The binder, a nanobody, covers a mostly helical surface of a CarD-like/TRCF RNAP-interacting domain-containing protein from unclassified Candidatus Fermentibacteria. The surface includes a short loop and mixes charged side chains with hydrophobic ones.

Target sequence: MRFLVSDMVVHPIHGAGTISEISVKNISGECTECVVVDLMVGNAGVLLPVDSLEDTGLRHIVDESTLDAALGMLADKPRELPGDWRRRIENLRERVHSGDPRLVATAVRDIVARAGHSKVNPSEKRVLSEAIGVLAGEVALVKKMDVTTARRLVERRAGVHPDV

Starting nanobody: QVQLQESGGGLVQAGGSLRLSCAASGNTSGLLMMGWYRQAPGKEREFVAAIDDDGTAFYADSVKGRFTISRDNAKNTVYLQMNSLKPEDTAVYYCASFETSYWGQGTQVTVSS

A model of the two together, with the target as the first chain:
């Protein structure tokens, strides 16, 4: 997959953003061609070597129909998460870092459902916040709205309370 | 299963005002966030404003302070009050449901200098 300046992209870990620059950078004394991705959430830039882009899992944003399907999954019947908290966190992080907005949406759905009948620990709250951020960043790019509006859309669809 | 019908567009002088309406009909129970995009000829569509079902509003920077979005849930209708209109606001304005990508047919707003 070829990437160009102004392309809208998603990094599986860092989330959605726009390529602002492709240039040679001096990294630890070595000149390397890099892309700079300006992230939607956190207003930070991420520097990625061009040679490593396929290995990182960087991709272009999905089309609107795929994103609408992911948003619809936020309201689907939730699935039970593992009872063991370490297995639960591992399961959720795997979905959130998959790079697939549908899997990210299922993580949000399932954490929110658990919060309705169980106490959510700090690690689960952190995963939830991360998942909402990743999804909201892609929504903002695809639907051409700011990230604050996109986050509200995700939260309302998922049934997230302001305290979570 | 949702139909969105815009009204209220027209021709207005710069500095003038218009109020757009969007009536939703059909299966409206899932309409949480609604609002407006606009598209000028030869340009990409642009987000204008959104309002959720509890009345929280969001605005593009280009219209903030001049436009006000509001909602009457009893009538399933969203309004866009447009004040201090500029020639740059000339566009077709589309009502939208943001979760499901339903769109109205659009209403033309033309602001003359």
């Amino acid at each position: 997959m070829r990437f160009l300046v102004s392309d809208m992209v998603v990094h599986p870990i860092h989330g959605a953003g726009t390529i602002s620059e492709i240039s040679v950078k001096n990294i630890s004394g070595e000149c390397t061609e890099c892309v700079v991705v300006d992230l939607m959430v956190g207003n930070a830039g991420v520097l990625l070597p061009v040679d490593s882009l396929e290995d990182t899992g960087l991709r272009h944003i999905v089309d609107e129909s795929t994103l609408d399907a992911a948003l619809g999954m936020l309201a689907d019947k939730p699935r039970e998460l593992p009872g063991d908290w370490r297995r639960r966190i591992e399961n959720l992080r795997e979905r959130v870092h998959s790079g697939d907005p549908r899997l990210v949406a299922t993580a949000v759905r399932d954490i929110v459902a658990r919060a309705g009948h169980s106490k959510v620990n700090p690690s689960e709250k952190r995963v939830l916040s991360e998942a909402i951020g990743v999804l909201a960043g892609e929504v903002a790019l695809v639907k051409k709205m700011d990230v604050t509006t996109a986050r509200r859309l995700v939260e309302r669809r998922a049934g997230v309370h302001p305290d979570v | 299963q949702v139909q969105l019908q815009e009204s209220g567009g027209g021709l207005v002088q710069a500095g003038g005002s218009l109020r757009l309406s969007c009536a939703a009909s059909g299966n409206t129970s899932g309409l949480l966030m609604m609002g407006w995009y606009r598209q000028a000829p030869g340009k990409e569509r642009e987000f204008v404003a959104a309002i959720d079902d509890d009345g929280t509003a969001f605005y593009a920077d280009s219209v903030k302070g001049r436009f006000t979005i509001s909602r009457d849930n009893a009538k399933n209708t969203v309004y866009l009050q447009m004040n201090s209109l500029k020639p740059e606001d000339t566009a077709v304005y589309y009502c939208a449901s943001f979760e499901t990508s339903y769109w109205g047919q659009g209403t033309q707003v033309t602001v003359s200098s």

All structures and binding effects here are computed, and none has been tested by experiment. Residues are numbered sequentially along each chain, not by an antibody scheme.

## Trial 1: CDR2

What does D54E/F58R do to the starting design? It is predicted to be very helpful and becomes the running best. The binder's Asp54 forms a salt bridge with target Arg152, while the longer Glu54 reaches Arg156 too. Binder Arg58 keeps the phenylalanine's packing against target Thr148 and Thr149 but leaves Arg152. The extra charge pair may explain the gain, though neither swap is tested alone.

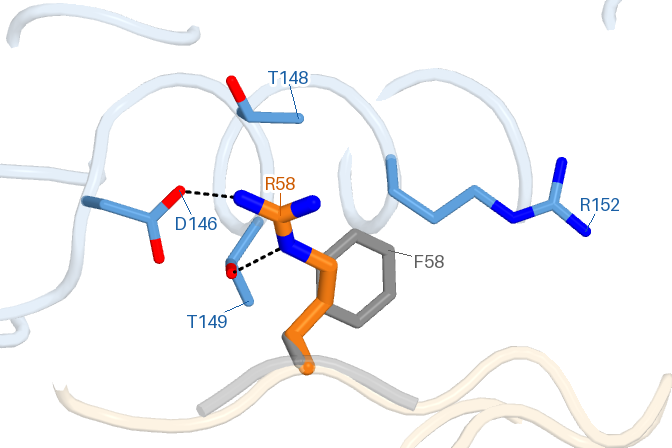
F58R, old side chain gray and new orange, beside target Asp146, Thr148, Thr149 and Arg152 in blue. Each close-up shows one of several predicted models, with close polar atoms joined by dashes; only those that persist from model to model count as bonds in the text.

## Trial 2: CDR1 and CDR3

How does L32T/E99L fare? It scores far below the running best. Binder Leu32 rests against target Arg156 and Arg157, and binder Glu99 grazes target Asp68, Leu71 and Leu153. The variant cannot be placed reliably, so the cause is unclear.

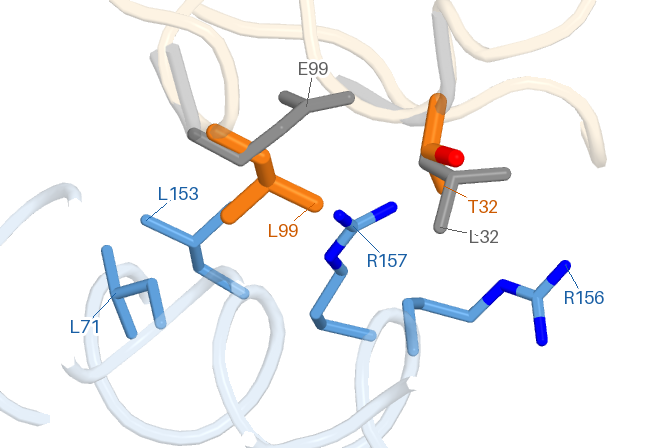
L32T/E99L overlaid on the earlier pose, with target Leu71, Leu153, Arg156 and Arg157.

## Trial 3: CDR1 and CDR2

What follows from G30F/E54S? The nanobody is much less likely to bind, by the model, and its position becomes uncertain. Serine cannot replace binder Glu54's salt bridges to target Arg152 and Arg156, and a bulky ring may not fit where binder Gly30 brushes target Arg157.

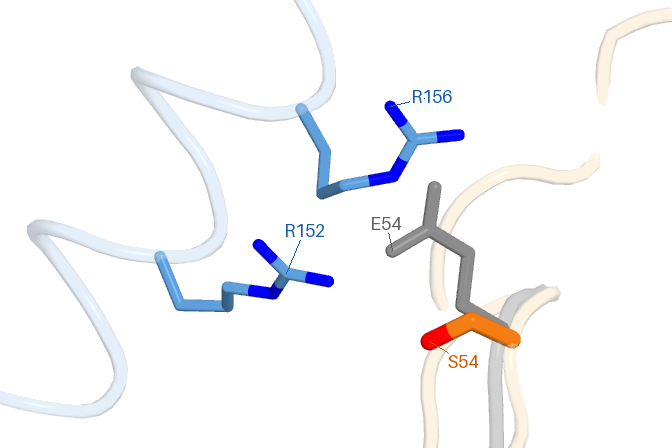
E54S overlaid on the earlier pose, with target Arg152 and Arg156.

## Trial 4: Positions 33 and 99

And M33D/E99N? This pair is predicted to be very harmful, leaving no dependable arrangement. Binder Met33 lies against target Arg152 and Leu153, where a short, charged aspartate may be costly to bury. Binder Glu99, lightly touching the same leucine, also loses its charge.

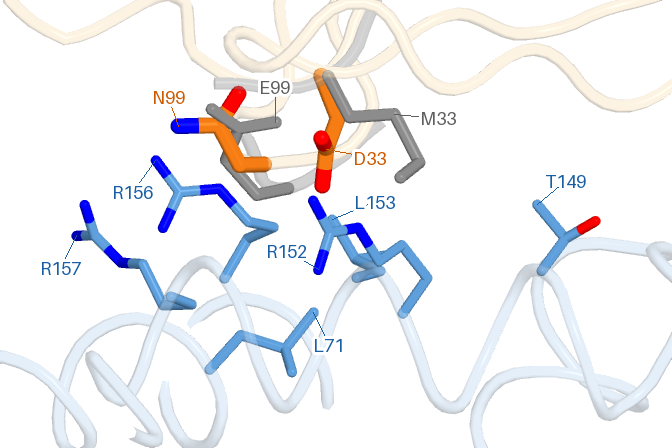
M33D/E99N overlaid on the earlier pose, near target Arg152 and Leu153.

## Trial 5: Positions 50 and 56

Where does A50T/T56S land? Far below the running best. Binder Ala50 only skims target Thr149, as binder Thr56 does target Arg152. Such faint contacts do not explain why the variant has no trustworthy placement.

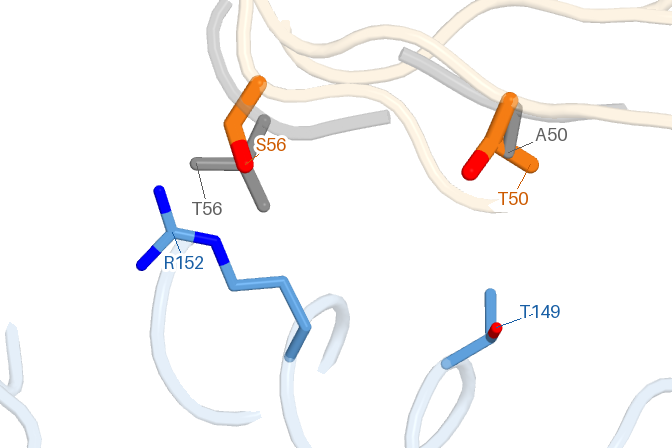
A50T/T56S with target Thr149 and Arg152.

## Trial 6: CDR2 and CDR3

What is the effect of D52A/S101T? By the model, binding becomes far less likely, with no clear docking position. Alanine removes binder Asp52's salt bridge to target Arg152. Binder Ser101 hydrogen-bonds to target Glu64, Asp68 and Lys143, a network that threonine's extra methyl group might crowd.

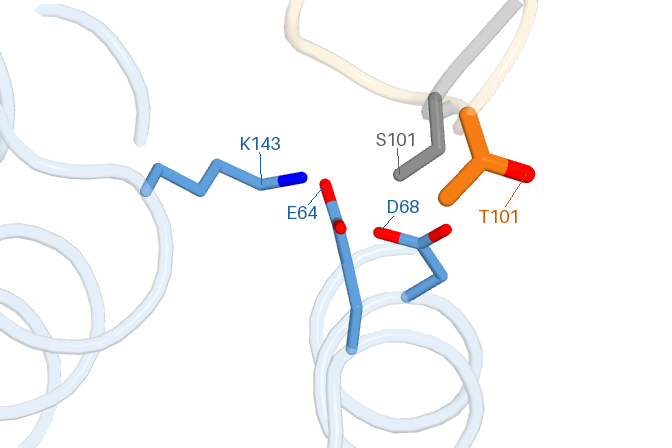
S101T overlaid on the earlier pose, with target Glu64, Asp68 and Lys143.

## Trial 7: Positions 56 and 98

How does T56E/F98L compare? It scores above the running best, and both swaps carry forward. Binder Glu56 turns a glancing contact with target Arg152 into a salt bridge. Binder Leu98 keeps the backbone hydrogen bond to target Lys143 and the packing against Met145, but gives up Leu153. Another acid facing the arginines plausibly helps, although the swaps cannot be separated.

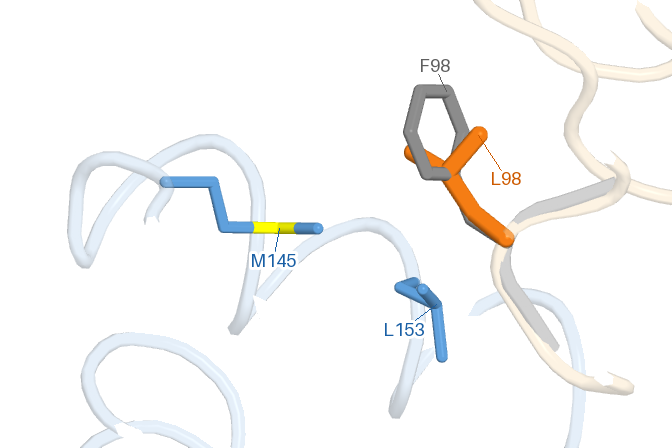
F98L with target Met145 and Leu153.

## Trial 8: Positions 54 and 101

What comes of E54D/S101D? It is predicted to be very harmful, and the complex is no longer reliably modeled. Binder position 54 returns to aspartate, which originally paired with target Arg152 but not Arg156. Binder Asp101 would put a negative charge beside target Glu64 and Asp68, suggesting repulsion.

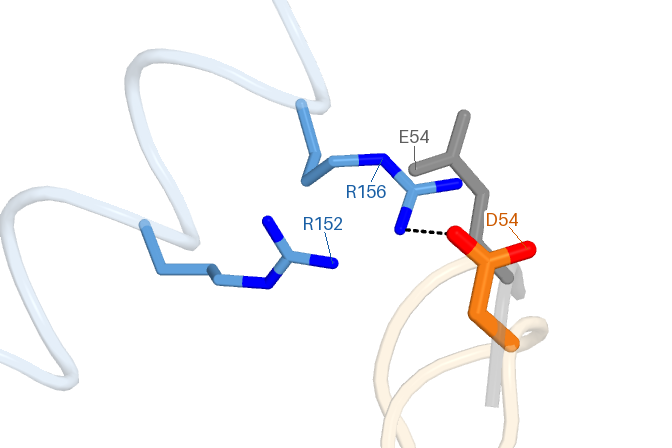
E54D with target Arg152 and Arg156.

## Trial 9: Neighbors in CDR2

Does D53E/E54P change the prediction? Yes, the variant scores below the running best. Binder Glu53 preserves the aspartate's salt bridge to target Arg156. Binder Pro54 still leans on that arginine but loses the salt bridges to it and to Arg152, which seems the likelier cost.

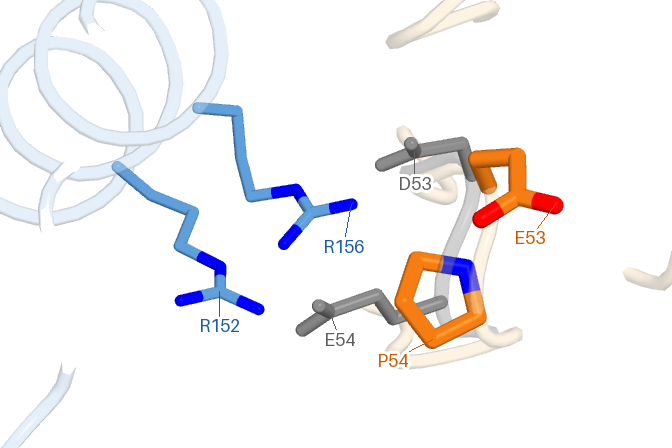
D53E/E54P with target Arg152 and Arg156.

## Trial 10: Positions 31 and 50

What about L31I/A50P? This design is more likely to bind, by the model, and becomes the running best. Binder position 31 has no lasting target contact before or after, while Pro50 packs against target Thr149, which alanine hardly reaches.

Elsewhere, binder Gly30 gains a backbone hydrogen bond to target Arg157, and binder Leu32 and Phe47 gain packing against target Arg156 and Thr149, respectively. Binder Arg58 loses its packing against that threonine. Either swap may be subtly repositioning the loops.

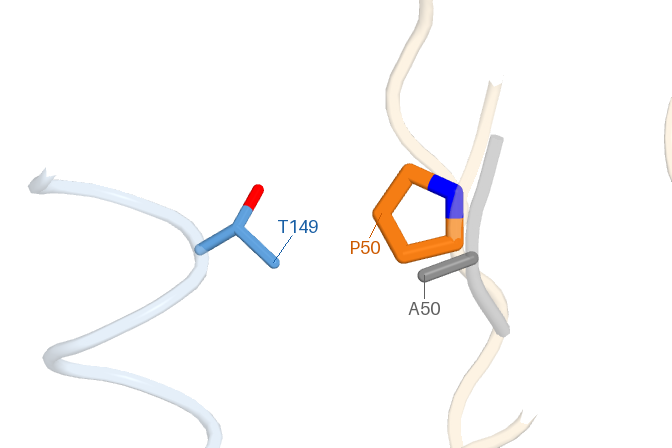
A50P with target Thr149.

## Trial 11: Positions 30 and 58

How does the design respond to G30Q/R58H? The pair is predicted to be harmful. Binder Gln30 only grazes target Arg157, losing glycine's backbone hydrogen bond. Binder Arg58 by now forms a salt bridge with target Asp146, packs against Thr148 and hydrogen-bonds to Thr149. Histidine, shorter and mostly neutral, makes only faint contact. Either loss could matter.

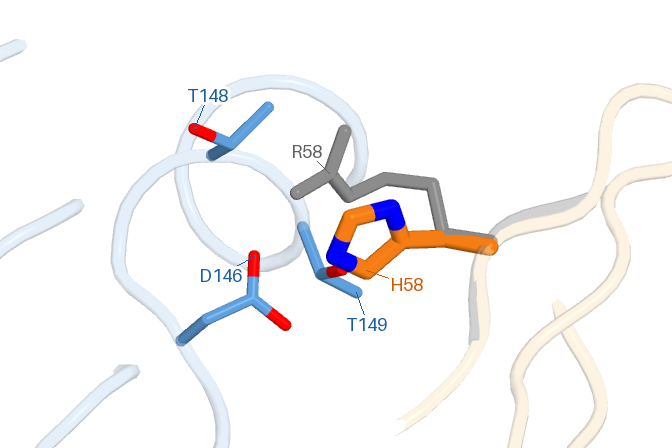
R58H with target Asp146, Thr148 and Thr149.

## Trial 12: Positions 33 and 99 again

Where does M33L/E99I stand? It scores far below the running best, with no convincing placement. Binder Met33 and Glu99 both rest on target Leu153, and the methionine also meets target Arg152. Branched replacements may fit poorly where these flexible side chains lie, despite being hydrophobic.

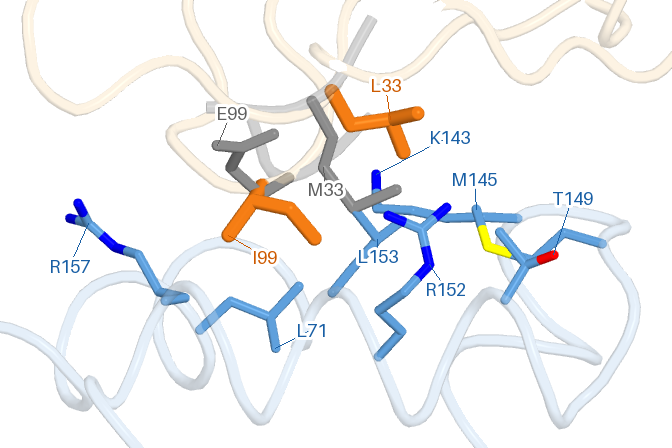
M33L/E99I with nearby target residues, including Arg152 and Leu153.

## Trial 13: Positions 32 and 52

What happens with L32S/D52T? It is predicted to be harmless but no real gain, so the running best stays. Binder Ser32 trades packing against target Arg156 and Arg157 for a hydrogen bond to Arg156. Binder Thr52 trades the salt bridge with target Arg152 for packing against Arg156.

Binder Met33 also shifts from target Arg152 to Arg156, while binder Glu54 loses its bridge to target Arg152 and binder Gly30 its bond to target Arg157. The new contacts may offset these losses.

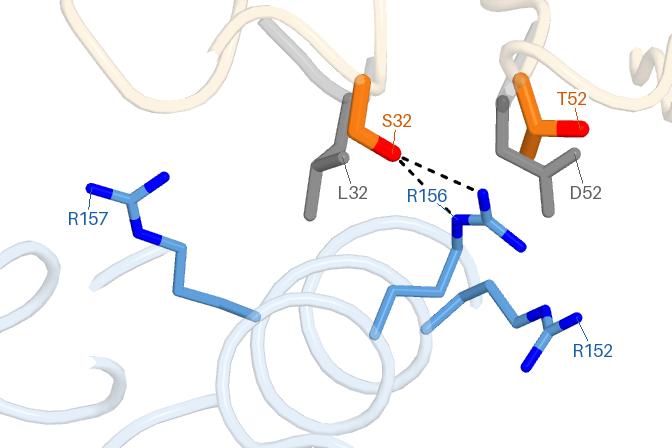
L32S/D52T with target Arg152, Arg156 and Arg157.

## Trial 14: Positions 58 and 100

How does R58Y/T100N turn out? It is less likely to bind than the running best, by the model. Binder Tyr58 merely brushes target Thr149, giving up arginine's hold there and on Asp146 and Thr148. Binder Asn100 skims target Asp68 just as threonine does, and binder Gly30 loses its bond to target Arg157. The contacts point toward R58Y without isolating it.

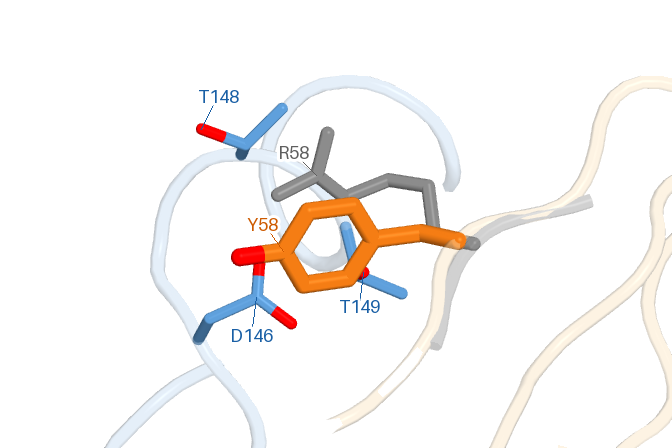
R58Y with target Asp146, Thr148 and Thr149.

## Trial 15: Positions 58 and 98

What does R58L/L98W bring? It is predicted to be very harmful, leaving the nanobody's position unresolved. Leucine cannot reproduce binder Arg58's polar bonds to target Asp146 and Thr149. Tryptophan may be too large where binder Leu98 meets target Met145, although phenylalanine fits there in earlier designs.

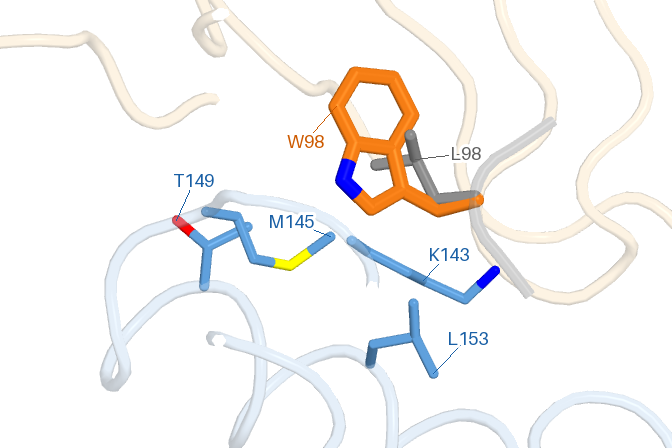
L98W with target Lys143, Met145, Thr149 and Leu153.

## The resulting design

The overall best comes from trial 10. It carries L31I/A50P/D54E/T56E/F58R/F98L and scores far above the start, with a confidently predicted interface.

Final nanobody: QVQLQESGGGLVQAGGSLRLSCAASGNTSGILMMGWYRQAPGKEREFVAPIDDEGEARYADSVKGRFTISRDNAKNTVYLQMNSLKPEDTAVYYCASLETSYWGQGTQVTVSS

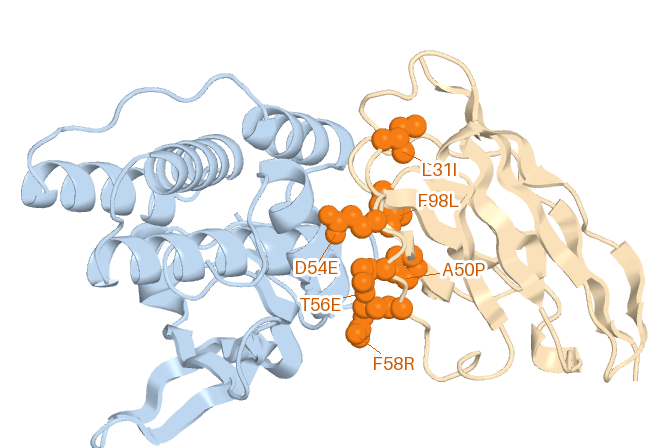
The final complex, with the target pale blue, the binder pale orange and the changed side chains as orange spheres.

## What does this target want from a binder?

The predictions favor acidic CDR2 side chains facing target Arg152 and Arg156, especially a glutamate at binder position 54 that reaches both, supported by Asp52 and Asp53. Binder Asp52 can give way to threonine, at least alongside L32S, and the salt bridge from binder Glu56 is not among the final contacts. Nearby, the model prefers binder Arg58 against target Asp146, Thr148 and Thr149, with binder Phe47 and Pro50 also covering the last of these.

The favored packing puts binder Met33 and Glu99 on target Leu153, and binder Leu98 on target Met145. Binder Tyr37 and the Leu98 backbone hydrogen-bond to target Lys143. Small residues suit two other spots: binder Gly30 beside target Arg157, and binder Ser101 among target Glu64, Asp68 and Lys143.

The predictions disfavor removing the binder's acid at 54, replacing Arg58, changing Met33 and Glu99 together, enlarging Gly30 or Ser101, and placing tryptophan at 98. Because every trial pairs two swaps, each single-position preference remains an inference.